# Fitting a nanobody to a cofactor biosynthesis domain

How does a loop grip a site that mixes greasy side chains, charges and exposed backbone? It must cover the hydrocarbon while giving each buried polar group a partner. That was the problem posed by a dinitrogenase iron-molybdenum cofactor biosynthesis domain-containing protein from Bacteroidota.

The target: MKKRVAIPVTNEQLSEFFGECNHYEIFGIDGKIVDRERMSLPAGTTTSELPGWLEEMGITDVITFRVNPKIIHLFASKKVNLFVGVPVNSPEVLIEEYLQGKLESDEKIIREITYSTKKIDV

The starting nanobody: QVQLQESGGGLVQTGGSLRLSCKASGRSFSLPYTAWSRQAPGKQREFVASIPVFIGIAYYSGSVKGRFTVSRDNAKETVYLQMNDLKPEDSAVYYCAARRLFIINAEDALFNYWGRGTQVTVSS

Computed backbone of the complex, before any changes:
């Protein structure tokens, strides 16, 4: 199973807000890390356009801390796995936790997202 | 730590319906990602449906889409699987699984918590 995992980075750390990063660190995964590259954001691209752009670039997974609920909804229609509320750390630490299945979401961030949500029914 | 308990399984005729429940034991927060998987005798466990904590977005395997509906009640820390138009190939032990990671779209997530399973048997 091949993955291309994107981590939005600011100052060598996971960006605190999705869409406000300096660049993406992209890790190619084939059971292990097989590639690493840097990808710049397209000039003039709004945050709402990023889910589609990441999909077009062949990104399979995106690791994020904070992301606007509207953007989460936009990801829901894409063939991109979105991970939300992952505590800020270096890309190197995060990708190892990804590989080991150890990523977890910050409890405060989960509560913030769920606070804006009414009782959910199908 | 967190315990998941499934209920609602049983024997049903082809074309029938069942509703499964998965209740999480006793914390003040909802698990951000919950899924249903199933395993038939002699087969690998397979993904059925998932529902992240956020706003009723739900994901389904192709074999159940349109027939099964997953939902959650965060106040009761319970996730439901409504299974309609059941077929013999839906017979399996159904497992509830969860993870402390908020995930959108992933069907192959590694889960931290698993229930004991509940048997669903669909007769011809």
């Amino acid at each position: 199973m091949k993955k291309r995992v994107a981590i939005p980075v600011t100052n060598e750390q996971l960006s605190e807000f999705f869409g406000e990063c300096n660049h993406y660190e992209i890790f190619g995964i084939d059971g292990k890390i097989v590639d690493r590259e840097r990808m710049s954001l397209p000039a003039g691209t709004t945050t709402s356009e990023l889910p589609g752009w990441l999909e077009e670039m062949g990104i399979t997974d995106v690791i994020t801390f904070r992301v606007n609920p509207k953007i989460i909804h936009l990801f829901a229609s894409k063939k991109v796995n979105l991970f939300v509320g992952v505590p800020v750390n270096s890309p190197e630490v995060l990708i190892e936790e990804y590989l080991q299945g150890k990523l977890e979401s910050d409890e405060k961030i989960i509560r913030e997202i769920t606070y804006s949500t009414k009782k959910i029914d199908v | 730590q967190v315990q998941l308990q499934e209920s609602g399984g049983g024997l049903v005729q082809t074309g029938g319906s069942l509703r499964l429940s998965c209740k999480a034991s006793g914390r003040s927060f909802s698990l951000p990602y919950t899924a249903w998987s199933r395993q038939a005798p002699g087969k690998q466990r397979e993904f059925v449906a998932s529902i992240p904590v956020f706003i009723g977005i739900a994901y389904y395997s192709g074999s159940v889409k349109g027939r099964f509906t997953v939902s959650r009640d965060n106040a009761k820390e319970t996730v439901y699987l409504q299974m309609n138009d059941l077929k013999p190939e839906d017979s399996a032990v159904y497992y509830c699984a969860a993870r402390r990671l908020f995930i959108i779209n992933a069907e192959d997530a590694l889960f931290n918590y698993w229930g004991r399973g509940t048997q669903v048997t669909v007769s011809s």

All structures and binding effects here were computed, and none was checked by experiment. Numbering runs sequentially along each chain, without an antibody scheme.

Initially, the nanobody's CDR3 lay along the target's Leu82–Val84 strand and Gly101–Ser105 loop, while CDR1 and CDR2 met neighbouring helices. Every mutation was made in the nanobody, on the running best.

Mutant 1. Leu101→Ala shortened a CDR3 side chain that rested against target Phe83, Leu103 and Glu104. The binder was predicted to bind far less tightly. No reliable pose emerged, perhaps because hydrophobic cover was lost.

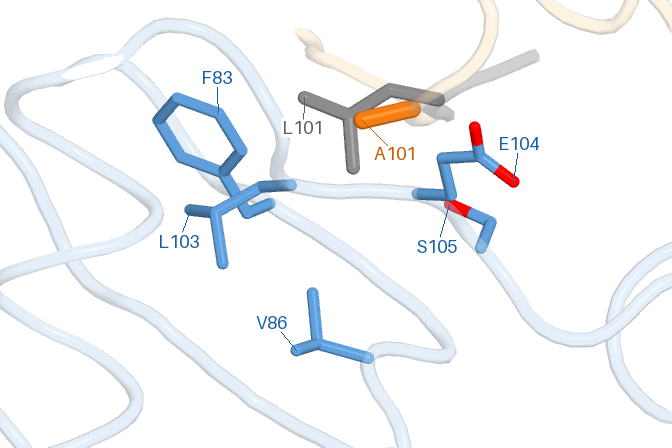
Leu101→Ala near target Phe83, Leu103 and Glu104, with the old side chain gray, the new orange and target residues blue. Dashes in these pictures mark polar contacts in a single prediction; the text goes by what most predictions agree on, which may be fewer bonds.

Mutant 2. Consider Leu101→Ala together with Phe102→Leu, whose ring touched target Ile72, Val84, Ile110 and Ile113. Predicted affinity rose, and this became the running best. Leu102 kept Val84, Ile110 and the backbone hydrogen bonds to target Val84 and Ser105, while binder Tyr59 gained a bond to target Ala76. Leucine thus rescued the Ala101 design, possibly by letting the loop settle differently.

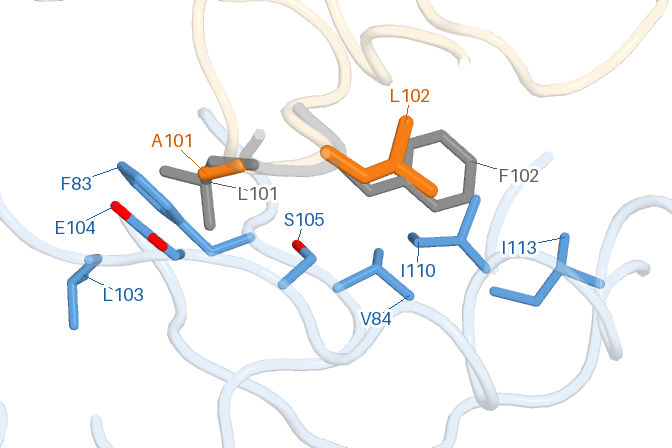
Phe102→Leu and Leu101→Ala near target Phe83, Val84 and Ile110.

Mutant 3. Next came Phe54→Ser, removing a CDR2 ring nestled among target Pro69, Ile72, His73 and Ile113. The result was a looser predicted binder. Ser54 made only a backbone hydrogen bond to target Thr117, probably poor compensation for uncovering a hydrophobic patch.

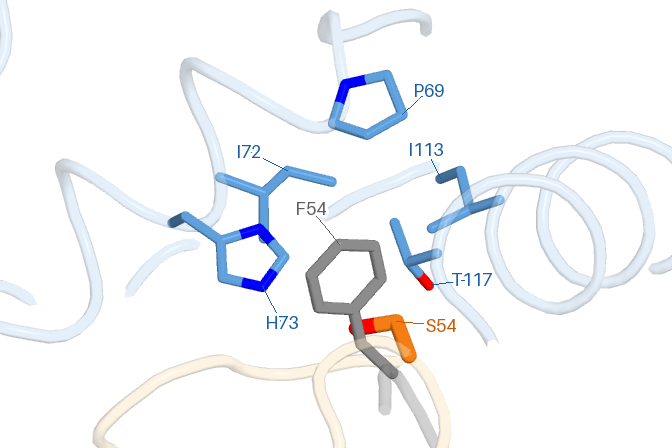
Phe54→Ser near target Pro69, Ile72, His73 and Ile113.

Mutant 4. Pro32→His changed a CDR1 residue by then lacking persistent contact, and Arg99→Lys changed one hydrogen-bonded to the backbone of target Gly101 and Leu103. Modelled binding was much weaker. His32 reached target Ser105, Glu107 and Ile110, but Lys99 lost both bonds, which may have outweighed the gain.

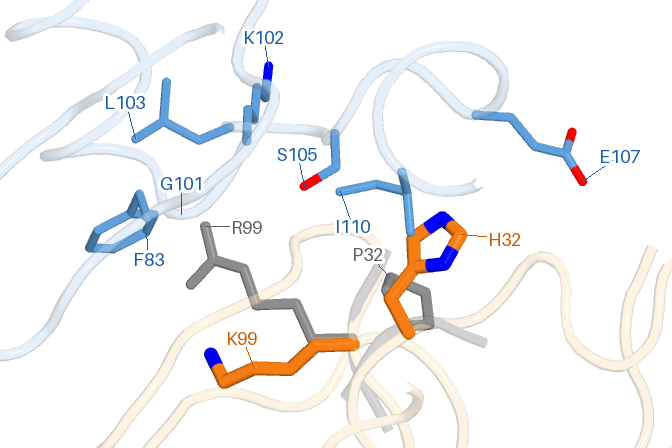
Arg99→Lys and Pro32→His near target Gly101, Leu103 and Glu107.

Mutant 5. Take Arg99→Leu, Arg100→Thr and Leu102→Phe. Arg99 bonded to the target loop, Arg100 formed a salt bridge with target Glu104, and Leu102 touched target Val84 and Ile110. Computed affinity fell steeply. Phe102 preserved those contacts and Thr100 bonded to target Leu103, but Leu99 disengaged and the salt bridge vanished. Removing two positive charges beside an acidic residue plausibly contributed.

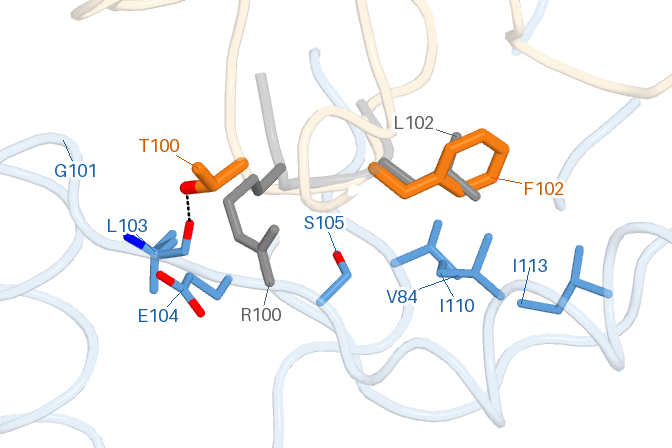
Leu102→Phe and Arg100→Thr near target Val84, Glu104 and Ile110.

Mutant 6. Val53→Asn and Ile55→Ser replaced CDR2 residues that grazed the target's helices, while Ala106→Tyr enlarged one against target Asn81. This was a far looser predicted binder, with no dependable pose. Lost hydrophobicity or crowding could each be responsible.

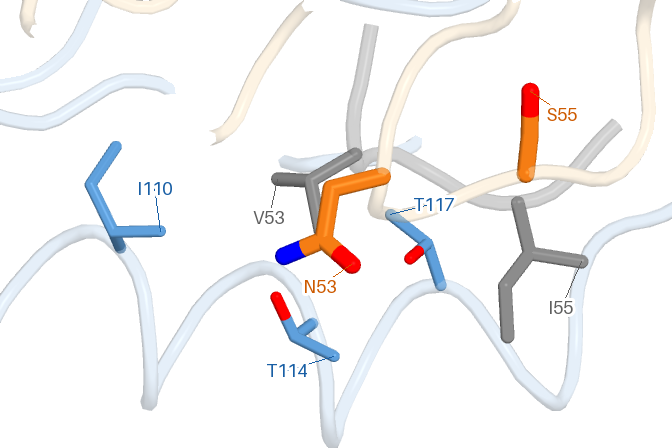
Ile55→Ser and Val53→Asn near target Ile110, Thr114 and Thr117.

Mutant 7. Ile57→Met, Ile103→Ala and Asn105→Tyr altered residues touching target Ala76, Phe83 and the Lys78 backbone, respectively. The model bound much less tightly. Met57 only brushed Ala76, Ala103 offered Phe83 less surface, and Tyr105 traded its hydrogen bond for contact with target Lys79–Asn81. Any of these might have cost affinity.

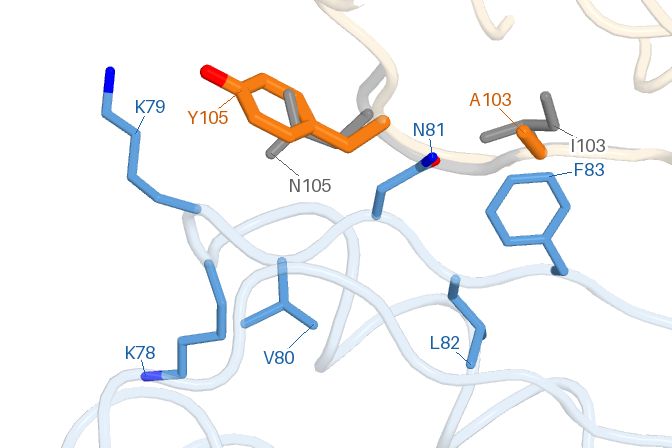
Asn105→Tyr and Ile103→Ala near target Lys78, Asn81 and Phe83.

Mutant 8. Consider Phe54→Tyr at the helical patch, Leu102→Asp against target Val84 and Ile110, and Ile104→Val against target Ile72, Ala76 and Leu82. Predicted affinity dropped sharply, and the pose was unresolved. Burying aspartate among hydrocarbons is a likely culprit, though it was never tested alone.

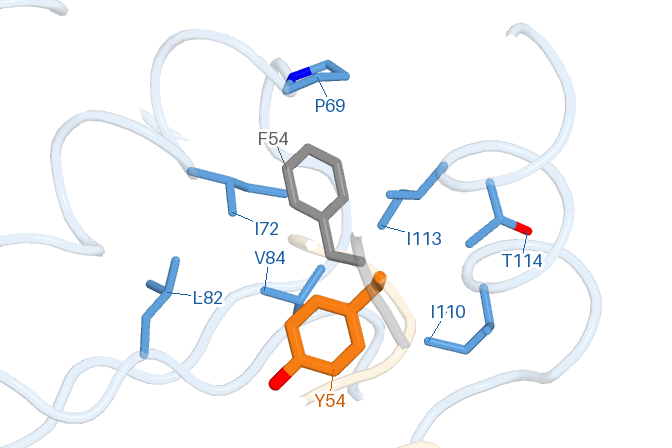
Phe54→Tyr, laid onto the earlier pose, near target Pro69, Ile72 and Ile113.

Mutant 9. Thr34→Met changed a CDR1 residue without lasting contact, Arg99→Ser removed the side chain bonded to the target loop, and Ile104→Val trimmed the one against target Leu82. Binding was expected to be far looser. The nanobody shifted: Met34 and Ser99 held nothing, and binder Leu102 took over the backbone pairing with Leu82, suggesting that the loop had slipped along the strand.

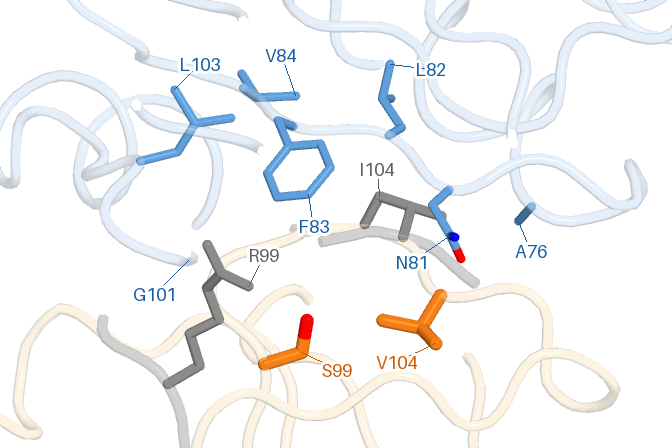
Ile104→Val and Arg99→Ser near target Leu82, Phe83 and Gly101.

Mutant 10. Arg99→Ser and Ile104→Val returned with Asp108→Asn, at a residue salt-bridged to target Lys3. The binder was predicted to bind less tightly. Val104 kept isoleucine's contacts this time, so valine need not displace the loop. Ser99 merely skimmed target Leu103 and Asn108 kept only a backbone bond to Lys3, so polar losses may explain the decline.

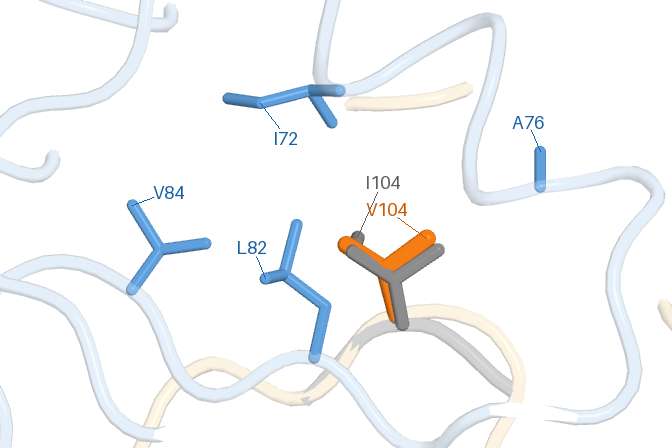
Ile104→Val near target Ile72, Ala76 and Leu82.

Mutant 11. Take Phe54→Tyr with Leu102→Ile, again at the helical patch and target Val84. Modelled affinity was lowered. Tyr54 left the patch and hydrogen-bonded to target Glu107 and Arg111, perhaps to satisfy its hydroxyl. Ile102 kept its backbone bonds but no longer nestled against Val84. New hydrogen bonds apparently did not repay the lost packing.

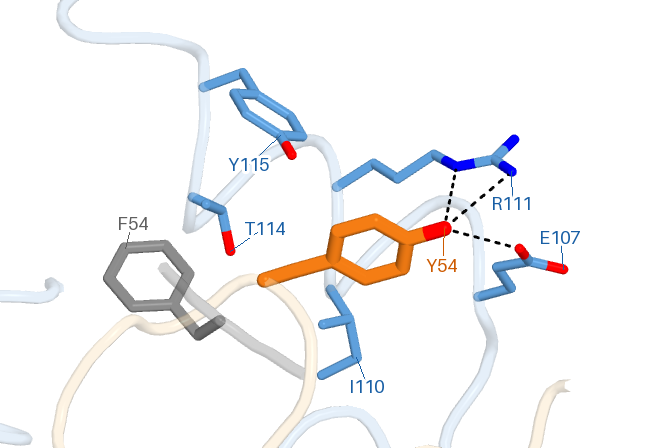
Phe54→Tyr, with the old binder laid onto the new pose, near target Glu107, Arg111 and Tyr115.

Mutant 12. Pro32→His was then evaluated alone, where proline had no lasting partner. It gave a looser predicted binder. His32 touched target Ile110, while binder Tyr59 lost its bond to target Ala76. The contacts say little about why; proline may help shape CDR1.

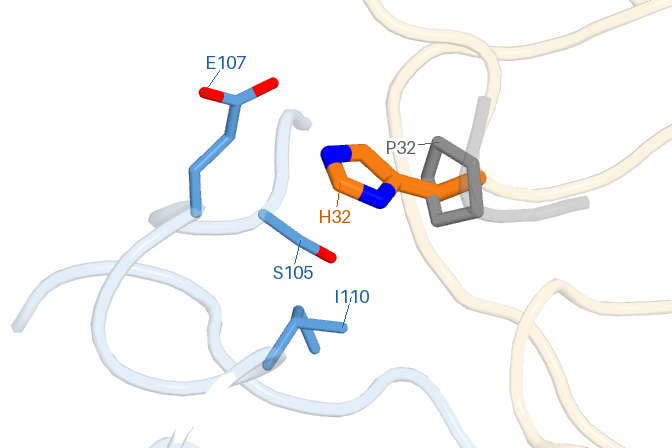
Pro32→His near target Ser105, Glu107 and Ile110.

Mutant 13. Ile57→Thr and Tyr59→Val replaced two CDR2 residues holding target Ala76, and Arg99→Lys again changed the partner of target Gly101 and Leu103. Computed binding was much weaker. None of the new residues held the target, so two separate regions seem to have loosened.

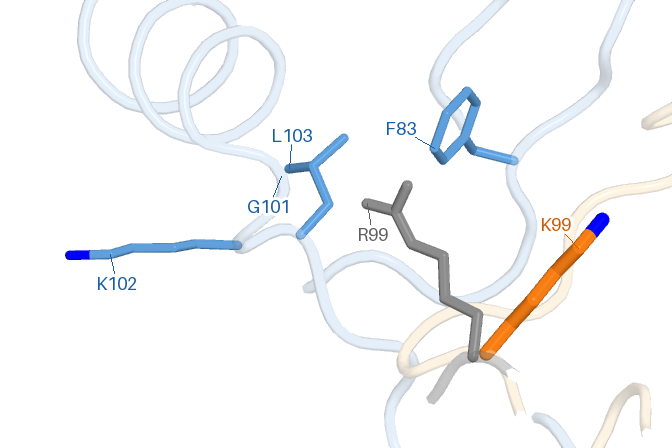
Arg99→Lys near target Gly101 and Leu103.

Mutant 14. Consider Phe54→Ser at the helical patch, with Arg100→Asp at the salt bridge to target Glu104. Predicted affinity fell a long way, and no credible pose remained. The decline exceeded that for Ser54 alone, consistent with aspartate repelling Glu104.

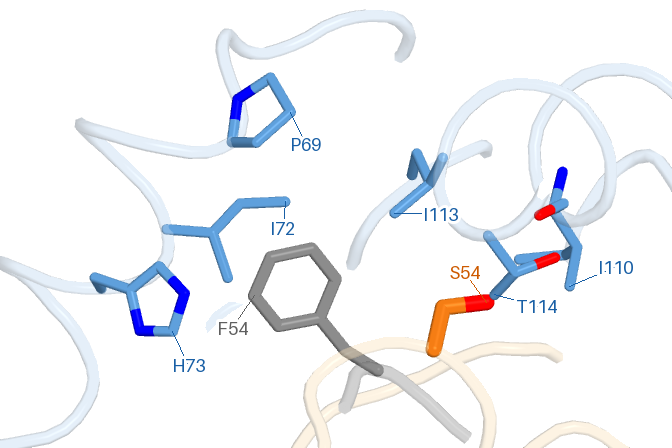
Phe54→Ser, laid onto the earlier pose, near target Pro69, Ile72 and His73.

Mutant 15. Tyr33→Thr changed a CDR1 residue with no persistent partner, while Arg99→Lys and Arg100→Lys changed the pair facing target Gly101–Glu104. This was a tighter predicted binder, and all three were carried forward. Lys99 now bonded to Gly101, and Lys100 touched Glu104 without a salt bridge. Binder Ile57 gained target His73, and binder Asn112 bonded to Gly101. Thr33 made no steady contact, and credit cannot be assigned, but lysine at 99 evidently depended on its context.

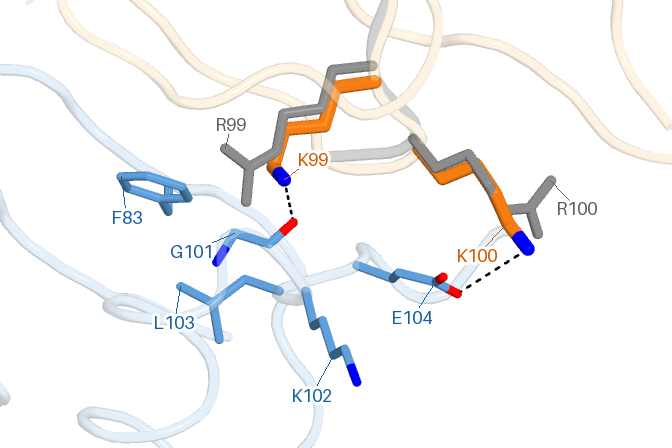
Arg99→Lys and Arg100→Lys near target Gly101 and Glu104.

Mutant 16. Ala101→Tyr, Asp108→Ala and Leu110→His changed CDR3 residues against target Phe83 and Glu104, Lys3, and Gly101, respectively. The binder was predicted to bind far less tightly and could not be reliably placed. Crowding by tyrosine is one possibility among several.

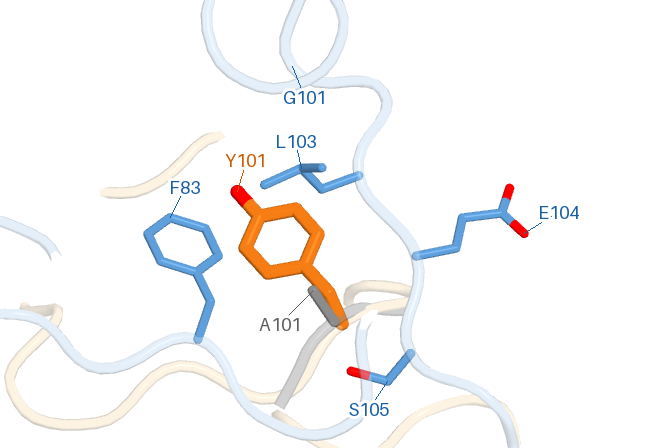
Ala101→Tyr near target Phe83, Leu103 and Glu104.

Mutant 17. Take Ala109→Val, at a CDR3 residue without sustained contact. Predicted affinity rose, and the mutation was kept. Val109 lightly touched target Asn81 and Phe83. Binder Glu107 gained a backbone bond to Asn81, and binder Asp108 exchanged its salt bridge with target Lys3 for a backbone bond. Valine may have steadied the loop against the strand.

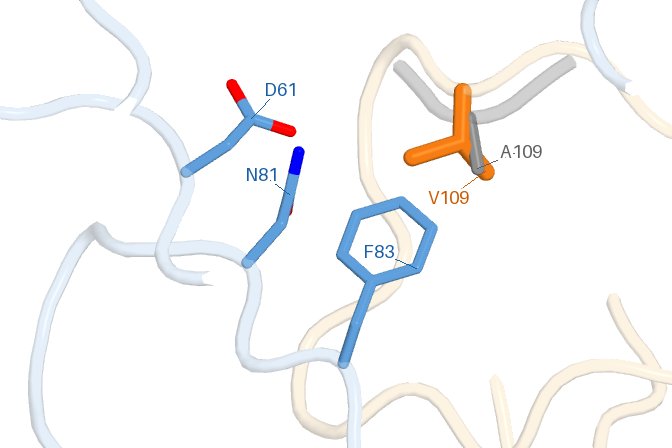
Ala109→Val near target Asn81 and Phe83.

The overall best carried Tyr33→Thr, Arg99→Lys, Arg100→Lys, Leu101→Ala, Phe102→Leu and Ala109→Val. It had a confidently modelled interface and was predicted to bind far more tightly than the start.

Its sequence: QVQLQESGGGLVQTGGSLRLSCKASGRSFSLPTTAWSRQAPGKQREFVASIPVFIGIAYYSGSVKGRFTVSRDNAKETVYLQMNDLKPEDSAVYYCAAKKALIINAEDVLFNYWGRGTQVTVSS

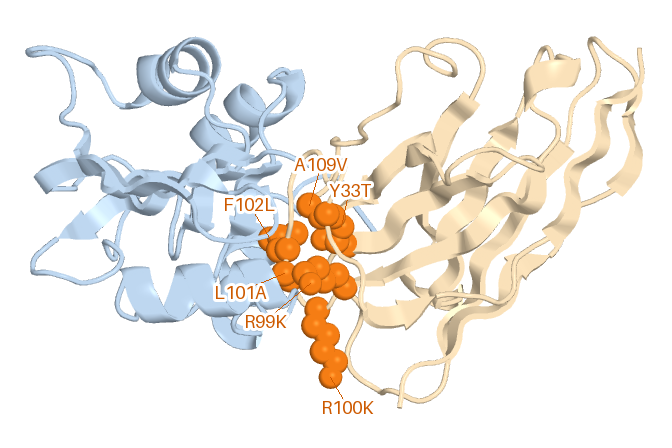
The final complex, with the target pale blue, the binder pale orange and changed side chains as orange spheres.

So what did this target want? The predictions favored a CDR3 whose backbone paired with target Leu82, Val84 and Ser105 through binder positions 104, 102 and 100. Hydrophobic side chains flanked those bonds: Leu102 beside a small Ala101, Ile103 over target Phe83, Ile104 against target Ile72 and Ala76, and Val109 at the edge. Binder Asn105 supplied hydrogen bonds to the backbone of target Phe75, Lys78 and Val80. The models also favored phenylalanine at binder position 54, covering the patch around target Ile72 and Ile113, and positive side chains at 99 and 100, although a salt bridge was not required.

The predictions disfavored serine at 54, histidine at 32, and Ala101 beside Phe102. Less certainly, since these came in combinations, they argued against tyrosine at 54, uncharged residues at 99, acids at 100 or 102, and bulky rings at 101, 105 or 106.